Redesigning a minibinder against deoxyribose-phosphate aldolase

The target is deoxyribose-phosphate aldolase from Fastidiosibacteraceae; the sequence used may be one domain of it.

Target sequence: MSIDHNQLAEMVSLIDLTSLNKSDTQASMDQLLQKSVNHLGTVAAVCVYPEFISYIKSKVHSDIAIATVVNFPEGKASLDSVVMEVKNAIKLGADEIDLVIPYTEYLENGSSLDAINMVKAAKELCHDRRLKVIIESGELSPELIQIISRDMINAQADFIKTSTGKTAIGATLEAAKIILQEIALSDRAVGFKASGGIRSYTEALEYIQLARSICGDHYINKQHFRFGVSGLLDKLLNLEPSTSSY

Starting minibinder sequence: VDYVAAVRAVLDAFIASGDPRPYDAFFAAMLPLYRDFLRHNGDDRREKRELKRLARELMRHAFRLLAAQ

Folding the sequences together gives this model.
């Protein structure tokens, strides 16, 4: 049975359309922006390296946020370096910041005051902008995913994001479940972003259904729920091709 | 409503089952109790802390059961 237009359009509206490759150019930014507005609507954001922000700022549709990455992908920069990266991204025109926390300190020590302080400092700089914290959930045990999610919520993160997309394991339903359950216990409306390895409508729908079951129907919107993807959009567009004919 | 007693009863039943498979149902049973608490008694910091602690204990018990497989 065909998937209806409204279901596809809803899913498109949750996408952070991502290009984070060493081979990226202004031409690949033009292609990204061209796809960002399509017959199913507009994506939530485009996610690009900081050096492309100034180029896309004058070109991106006004309803689409500009997201970028900081401390990416290893999560090993000093606090001072992260502060400078966040300030620079904001100066260039970023609306949203995807920050990799020092998740290796959690692997080594079970906790990280440095991660907590880094997120607090970054959020202070972001002010009304969205701070999404990348925990690299594919590297973490279920217990560490729970501990880190709690810590990041308490540190005032706006979103918990699963993965950089640069390691072997990206988003999983098991990691998403733990993150969403901690969000459900929060006093704040903290968002969730699933990233890495989501390549089909069916896979994406499983994450939506999981989030709906834990956090409620009202949670499924671009303020609370995102996909970090580079190829999913093309798959969705192919499920309902444009009816344009000349 | 005694929310702590109700949530503790859910936790105790999950622990007594010795089985990680029904975890989703037990967590889902806690959520409406916690949300109702927030609506009626949400300013009670001690009770809120205890309810969160019980929910996290459920999660950790599931982690222990899965690790034992």
């Amino acid at each position: 049975m065909s998937i209806d237009h409204n279901q596809l359009a809803e899913m498109v509206s949750l996408i952070d359309l991502t290009s984070l490759n060493k081979s990226d150019t202004q031409a690949s930014m033009d292609q990204l922006l061209q796809k960002s507005v399509n017959h199913l609507g507009t994506v939530a954001a485009v996610c690009v390296y900081p050096e492309f922000i100034s180029y896309i700022k004058s070109k991106v549709h006004s309803d689409i946020a500009i997201a970028t990455v900081v401390n990416f992908p290893e999560g090993k920069a000093s606090l001072d370096s992260v502060v400078m990266e966040v300030k620079n991204a904001i100066k260039l025109g970023a609306d949203e910041i995807d920050l990799v926390i020092p998740y290796t300190e959690y692997l080594e020590n079970g906790s990280s005051l440095d991660a907590i302080n880094m997120v607090k400092a970054a959020k202070e700089l972001c002010h009304d902008r969205r701070l999404k914290v990348i925990i690299e959930s594919g590297e973490l045990s279920p217990e560490l995913i729970q501990i880190i999610s709690r810590d990041m919520i308490n540190a005032q993160a706006d979103f918990i994001k699963t993965s950089t997309g640069k390691t072997a394991i990206g988003a999983t339903l098991e990691a998403a479940k733990i993150i969403l359950q901690e969000i459900a216990l929060s006093d704040r409306a903290v968002g969730f972003k699933a990233s890495g390895g989501i390549r089909s409508y069916t896979e994406a729908l499983e994450y939506i259904q999981l989030a709906r079951s834990i956090c409620g129907d009202h949670y499924i919107n671009k303020q609370h729920f995102r996909f970090g993807v580079s190829g999913l959009l093309d798959k969705l567009l192919n499920l309902e091709p444009s009816t344009s004919s000349y | 409503v005694d929310y702590v007693a109700a949530v503790r009863a859910v936790l105790d039943a999950f622990i007594a089952s010795g089985d990680p498979r029904p975890y989703d149902a037990f967590f889902a049973a806690m959520l409406p109790l916690y949300r109702d608490f927030l609506r009626h008694n949400g300013d009670d910091r001690r009770e809120k802390r205890e309810l969160k602690r019980l929910a996290r204990e459920l999660m950790r018990h599931a982690f222990r059961l899965l690790a034992a497989q």

The structures and the effects of mutations on this page are all computed from modelled interfaces; none of them has been measured.

F27M/Y34I/L38F/R56V, applied to the starting design, yields a much looser binder of the target, by prediction. The first three positions are on the binder's helix 2 and the last is on helix 3. In the starting design Phe27 packs against target Gln181, Tyr34 packs on target Leu185 and hydrogen-bonds to its backbone, and Arg56 forms a salt bridge with target Glu182. Leu38 has no steady contact. The mutant has no reliable modelled pose. Valine cannot replace arginine's charge, which may contribute, but the four mutations are not separated.

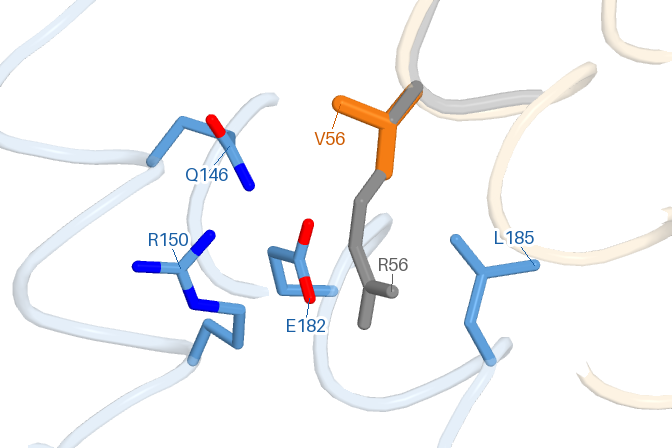
R56V, laid onto the earlier design's pose, with the old side chain in gray, the new one in orange and target residues Gln146, Arg150, Glu182 and Leu185 in blue. Each close-up shows one of several predicted models, with close polar atoms joined by dashes; only those that persist from model to model count as bonds in the text.

R56G/F63K vs. the current lead, still the starting design: predicted to be far weaker. Both positions are on helix 3. Phe63 packs among target Pro142, Glu143, Gln146 and Ile178, while Arg56 pairs with target Glu182. The model cannot place the mutant with confidence. Glycine removes the Arg56 side chain altogether, and lysine puts a charge where an aromatic ring was, so either change could plausibly hurt.

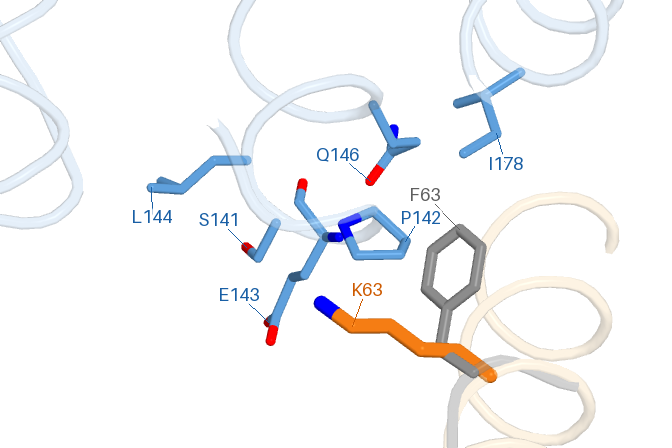
F63K, laid onto the earlier design's pose, with target residues Pro142, Glu143, Gln146 and Ile178 among those drawn.

F27R/Y34N, within the binding region of the binder, strongly disfavors binding to the target in the model. These helix 2 residues normally contact target Gln181 and Leu185. With arginine and asparagine in their place, no dependable pose emerges. Both mutations give up an aromatic ring, which probably costs packing, though the share of each is unknown.

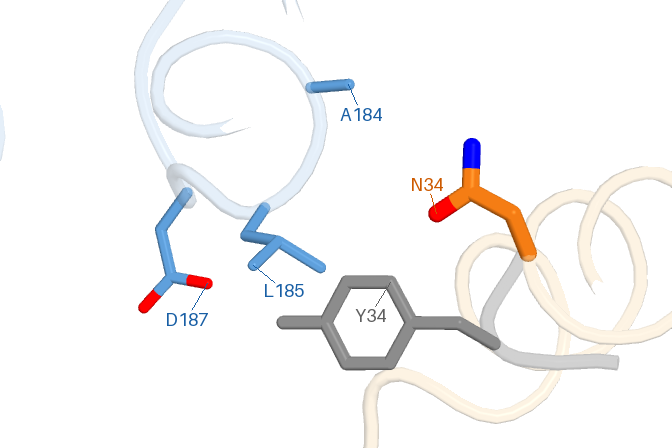
Y34N, laid onto the earlier design's pose, beside target residues Ala184, Leu185 and Asp187.

The F27I/R35G/K52E/F63Y variant shows much poorer predicted binding. Besides the two phenylalanines, it changes Arg35 on helix 2, which hydrogen-bonds to the backbone of target Ile214, and Lys52 on helix 3, which hydrogen-bonds to the backbone of target Leu185 and pairs with target Asp187. The modelled pose is unreliable. K52E would set a negative charge near Asp187, a likely source of repulsion, but the other mutations may matter just as much.

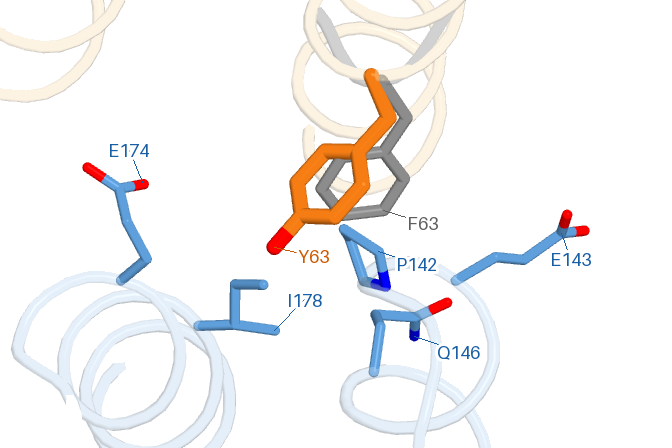
F63Y, laid onto the earlier design's pose, near target residues Pro142, Glu143, Gln146, Glu174 and Ile178.

Curator note — with D24Q/R60F in place, the binder plausibly binds the target much worse, as modelled. Asp24 on helix 2 makes a salt bridge with target Lys177; Gln24 keeps a hydrogen bond to that lysine and packs on it, but has no charge to offer. On helix 3, Arg60 sits near the like-charged target Arg150, and Phe60 instead packs on target Glu143. Loss of the salt bridge is a possible reason, not an isolated one.

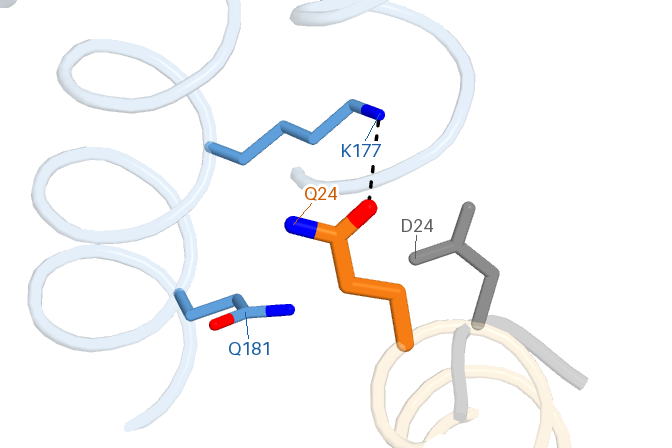
D24Q, shown with target residues Lys177 and Gln181.

L31F, applied to the current lead, is expected to yield a much looser binder of the target. Leu31, on helix 2, packs on target Ile214. Phe31 leaves that residue and packs on target Ala184 instead. This is a single mutation, so the predicted loss belongs to it. The bulkier ring probably does not fit the space that leucine fills.

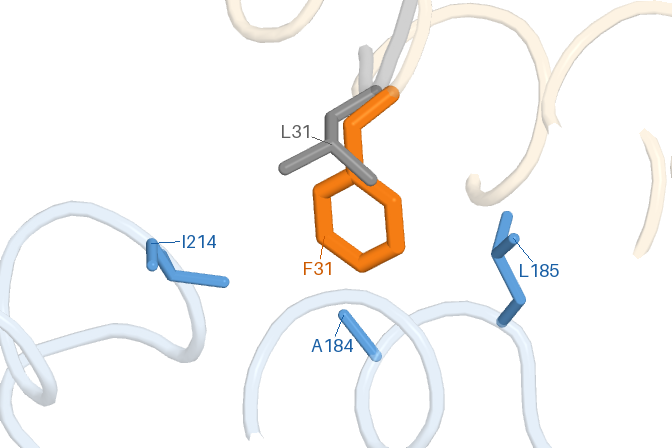
L31F, shown with target residues Ala184, Leu185 and Ile214.

R60T vs. the current lead: far weaker, according to the model. On helix 3, Thr60 makes only marginal contact with target Glu143 and Gln146. The mutation also takes a positive charge away from target Arg150, which might have been expected to help. The contacts therefore don't explain the result.

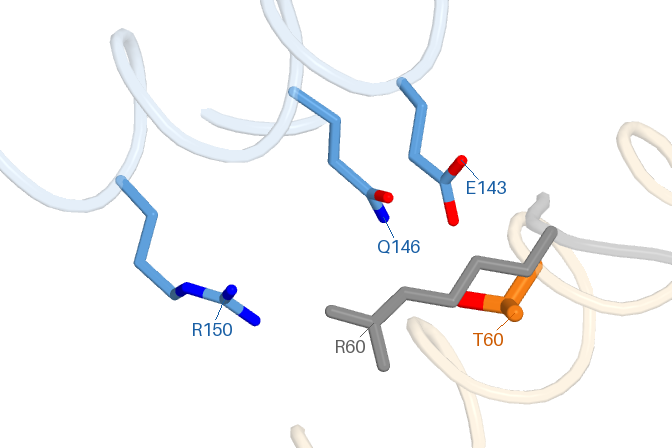
R60T, shown with target residues Glu143, Gln146 and Arg150.

Y23D, within the binding region of the binder, strongly disfavors binding to the target, by prediction. Tyr23, on helix 2, both packs on target Gln181 and hydrogen-bonds to it. With Asp23 the model finds no trustworthy pose. Aspartate is smaller and lacks the aromatic ring, so the lost packing is a reasonable explanation, and here no second mutation clouds the picture.

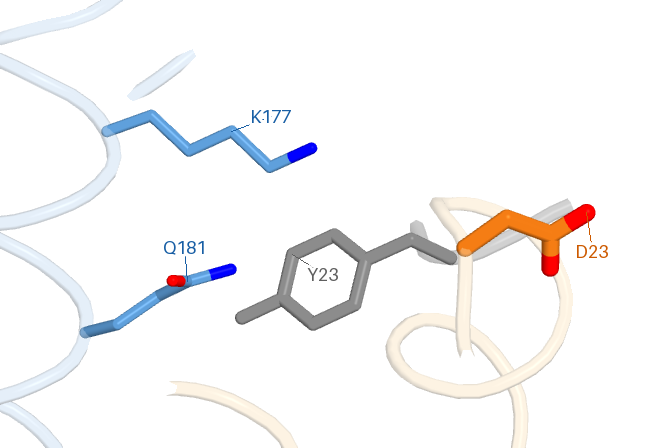
Y23D, shown with target residues Lys177 and Gln181.

The F63H variant shows much poorer predicted binding. Phe63, near the end of the interface on helix 3, touches target Pro142, Glu143, Gln146 and Ile178; His63 keeps only the packing on Pro142. Histidine is also aromatic, but it is smaller and more polar, which probably suits this partly greasy spot less well. The current lead is still the starting design.

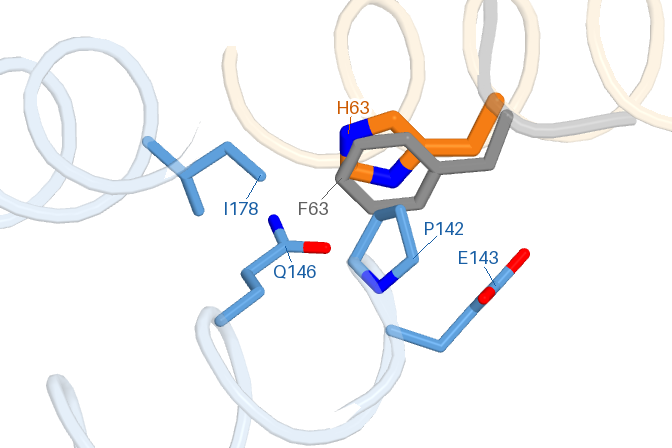
F63H, shown with target residues Pro142, Glu143, Gln146 and Ile178.

Curator note — with D24K/A55M/R56N/R60K in place, the binder plausibly binds the target much worse, as computed. Lys24 would face target Lys177 with a like charge in place of a salt bridge, and Asn56 cannot form the charged pair with target Glu182. Ala55, on helix 3, packs on target Leu185, where methionine is much larger. R60K at least preserves the charge. No confident placement results, and the repulsion at Lys177 is only one candidate cause.

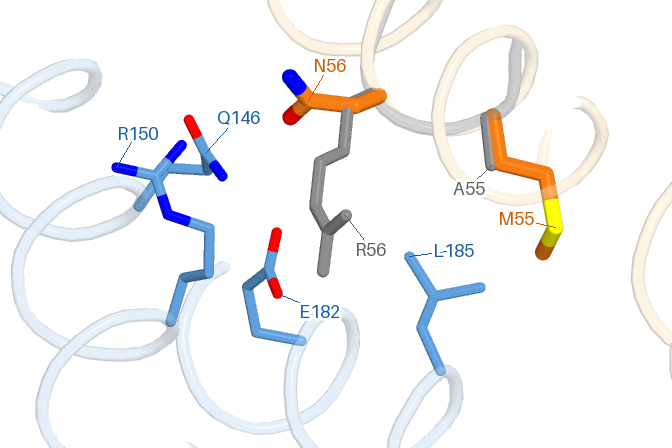
R56N and A55M, laid onto the earlier design's pose, near target residues Gln146, Arg150, Glu182 and Leu185.

F27Y/R35Q/K48F/M59I, applied to the current lead, yields a much looser binder of the target in the model. Lys48, on helix 3, packs on target Asp187 and forms a salt bridge with it; Met59, on the same helix, packs on target Gln146. The mutant's pose is not dependable. Phenylalanine cannot replace the charge of Lys48, a plausible part of the loss, although three other contact positions change with it.

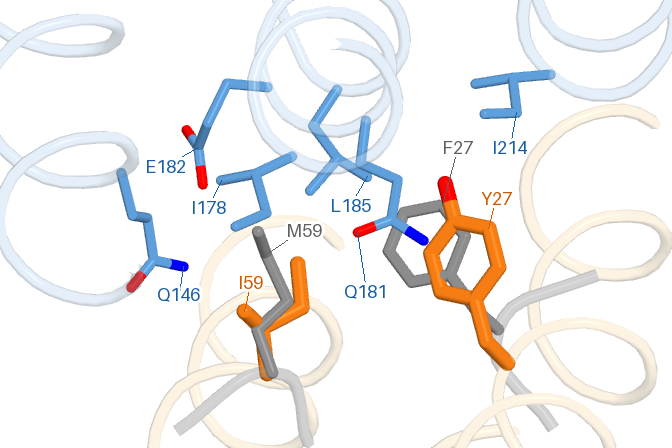
M59I and F27Y, shown with target residues including Gln146, Ile178, Gln181, Glu182 and Leu185.

D24W/F27M vs. the current lead: far weaker, as predicted. Both positions are on helix 2, where Asp24 pairs with target Lys177 and Phe27 packs on target Gln181. The model offers no firm pose for the mutant. Tryptophan is large and uncharged, so it cannot restore the salt bridge, but the effect of F27M is mixed in.

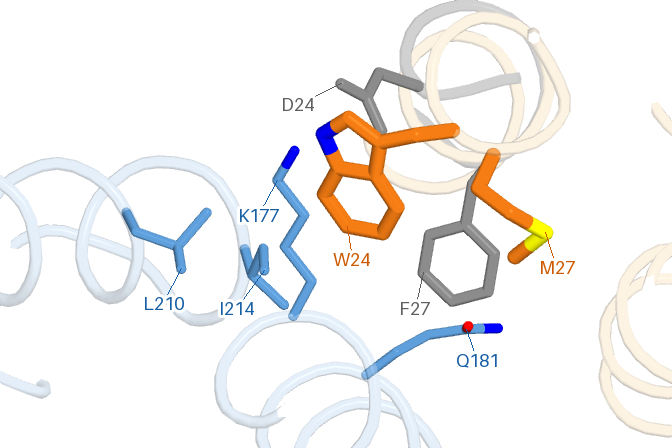
D24W and F27M, shown with target residues Lys177, Gln181, Leu210 and Ile214.

F27Y/Y34M/K48R/K52Y, within the binding region of the binder, is predicted to strongly disfavor binding to the target. K48R keeps a positive charge near target Asp187, whereas K52Y gives one up. Y34M removes the side chain that hydrogen-bonds to the backbone of target Leu185. The pose is again uncertain. These losses of polar contact may contribute, but they cannot be ranked.

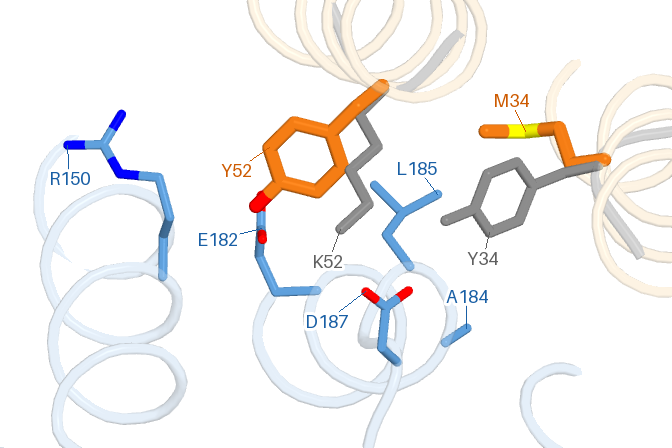
K52Y and Y34M, laid onto the earlier design's pose, near target residues Arg150, Glu182, Ala184, Leu185 and Asp187.

The R45E variant shows better predicted binding. Position 45 is at the start of helix 3, and neither Arg45 nor Glu45 has a steady contact with the target. The contacts thus give no reason for the gain, though the single mutation accounts for it. R45E is carried forward in the new current lead.

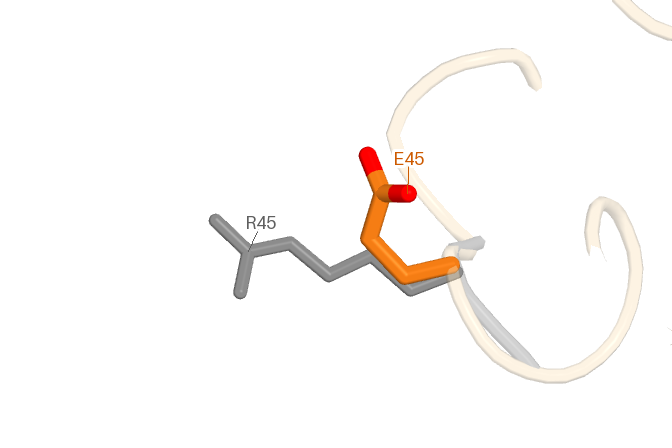
R45E, with no target residue close enough to be drawn.

Curator note — with P22K/E47L in place, the binder plausibly binds the target better, according to the model. Residue 22 is on helix 2 and residue 47 on helix 3, and neither has a steady target contact before or after. The contacts leave the improvement unexplained, and it cannot be divided between the two. Both mutations join R45E in the current lead.

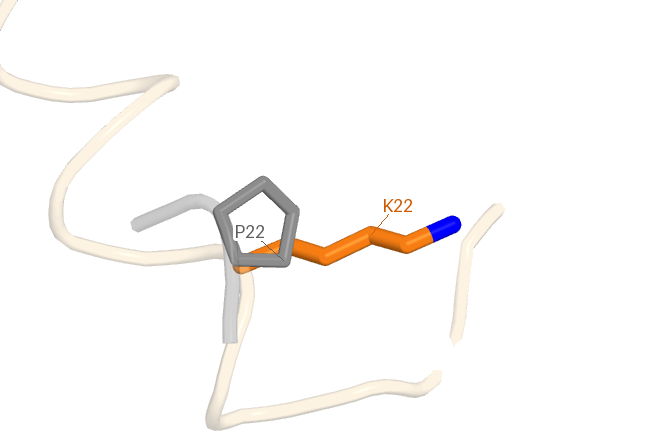
P22K, with no target residue close enough to be drawn.

F26D/N41A/R49S/A62G, applied to the current lead, yields a tighter binder of the target, by prediction. Position 26 is on helix 2, 41 in a loop, and 49 and 62 on helix 3. None touches the target steadily in either version, so any effect is presumably indirect, and which mutation matters is unknown. All four are kept.

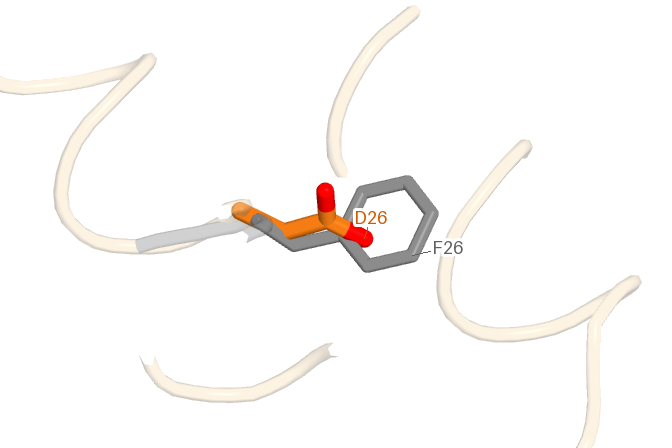
F26D, with no target residue close enough to be drawn.

D24A/A55T vs. the current lead: far weaker, as modelled. Ala24 cannot form the salt bridge with target Lys177, and Thr55 is a bulkier, more polar neighbor for target Leu185 than alanine. The model loses its confident pose. The missing charge is a likely contributor, but A55T may share the blame.

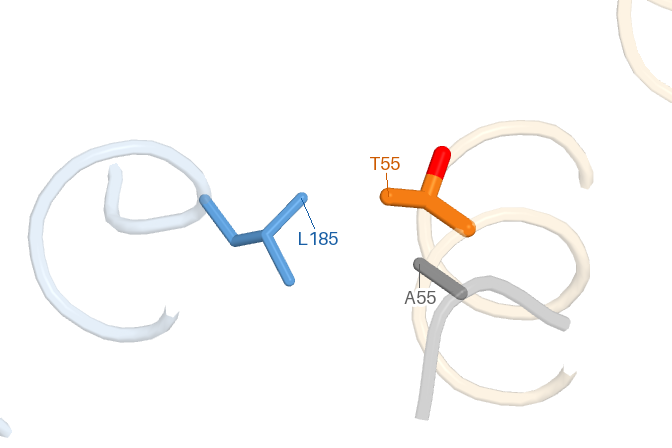
A55T, shown with target residue Leu185.

Y23W, within the binding region of the binder, disfavors binding to the target in the model, by a plain margin. In the current lead, Tyr23 packs on target Lys177 and Gln181 and hydrogen-bonds to Gln181. Trp23 keeps that hydrogen bond and the contact with Lys177, and adds packing on target Ile178. The listed contacts don't account for the loss; the larger side chain may simply fit less well.

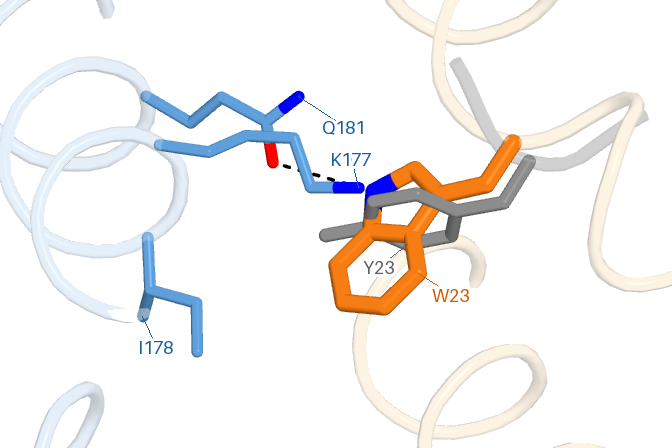
Y23W, shown with target residues Lys177, Ile178 and Gln181.

The best design overall is therefore the lead carrying P22K/F26D/N41A/R45E/E47L/R49S/A62G, predicted to bind far better than the starting design, with a confident modelled interface.

Final minibinder sequence: VDYVAAVRAVLDAFIASGDPRKYDADFAAMLPLYRDFLRHAGDDERLKSELKRLARELMRHGFRLLAAQ

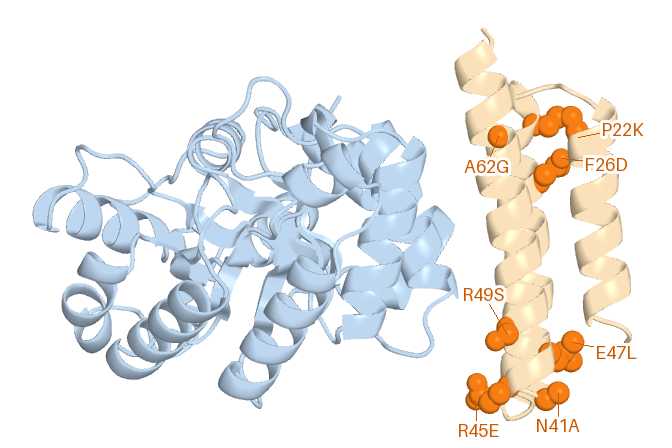
The whole final complex, with the target in pale blue, the binder in pale orange and the side chains that differ from the start as orange spheres.

For this target, the predictions favor a binder that presents two helices with greasy and charged side chains at set places. On helix 2, position 23 favors tyrosine: aspartate and tryptophan each lose on their own. Position 31 favors leucine over the bulkier phenylalanine, next to target Ile214. On helix 3, position 63 favors phenylalanine among target Pro142, Glu143, Gln146 and Ile178; histidine alone is much worse, and lysine and tyrosine fail in combinations.

Charge should complement the target. The final design keeps an acid at 24 for target Lys177, lysines at 48 and 52 for target Asp187, and arginine at 56 for target Glu182. Phe27, Tyr34, Ala55 and Met59 complete the packing. Replacements at all these positions were tried only in groups, so keeping the original residues is the cautious choice, not a proven need. Arg60 is also best kept, since threonine alone is much worse, for reasons the contacts don't show.

What to avoid, then, is swapping several contact residues at once, reversing a charge that faces its partner, or adding bulk where a side chain already fits. The predicted gains all come from positions without steady target contacts when they were changed. Of these, only R45E is shown to help by itself, and its glutamate ends up near the like-charged target Asp187, so its benefit remains unexplained.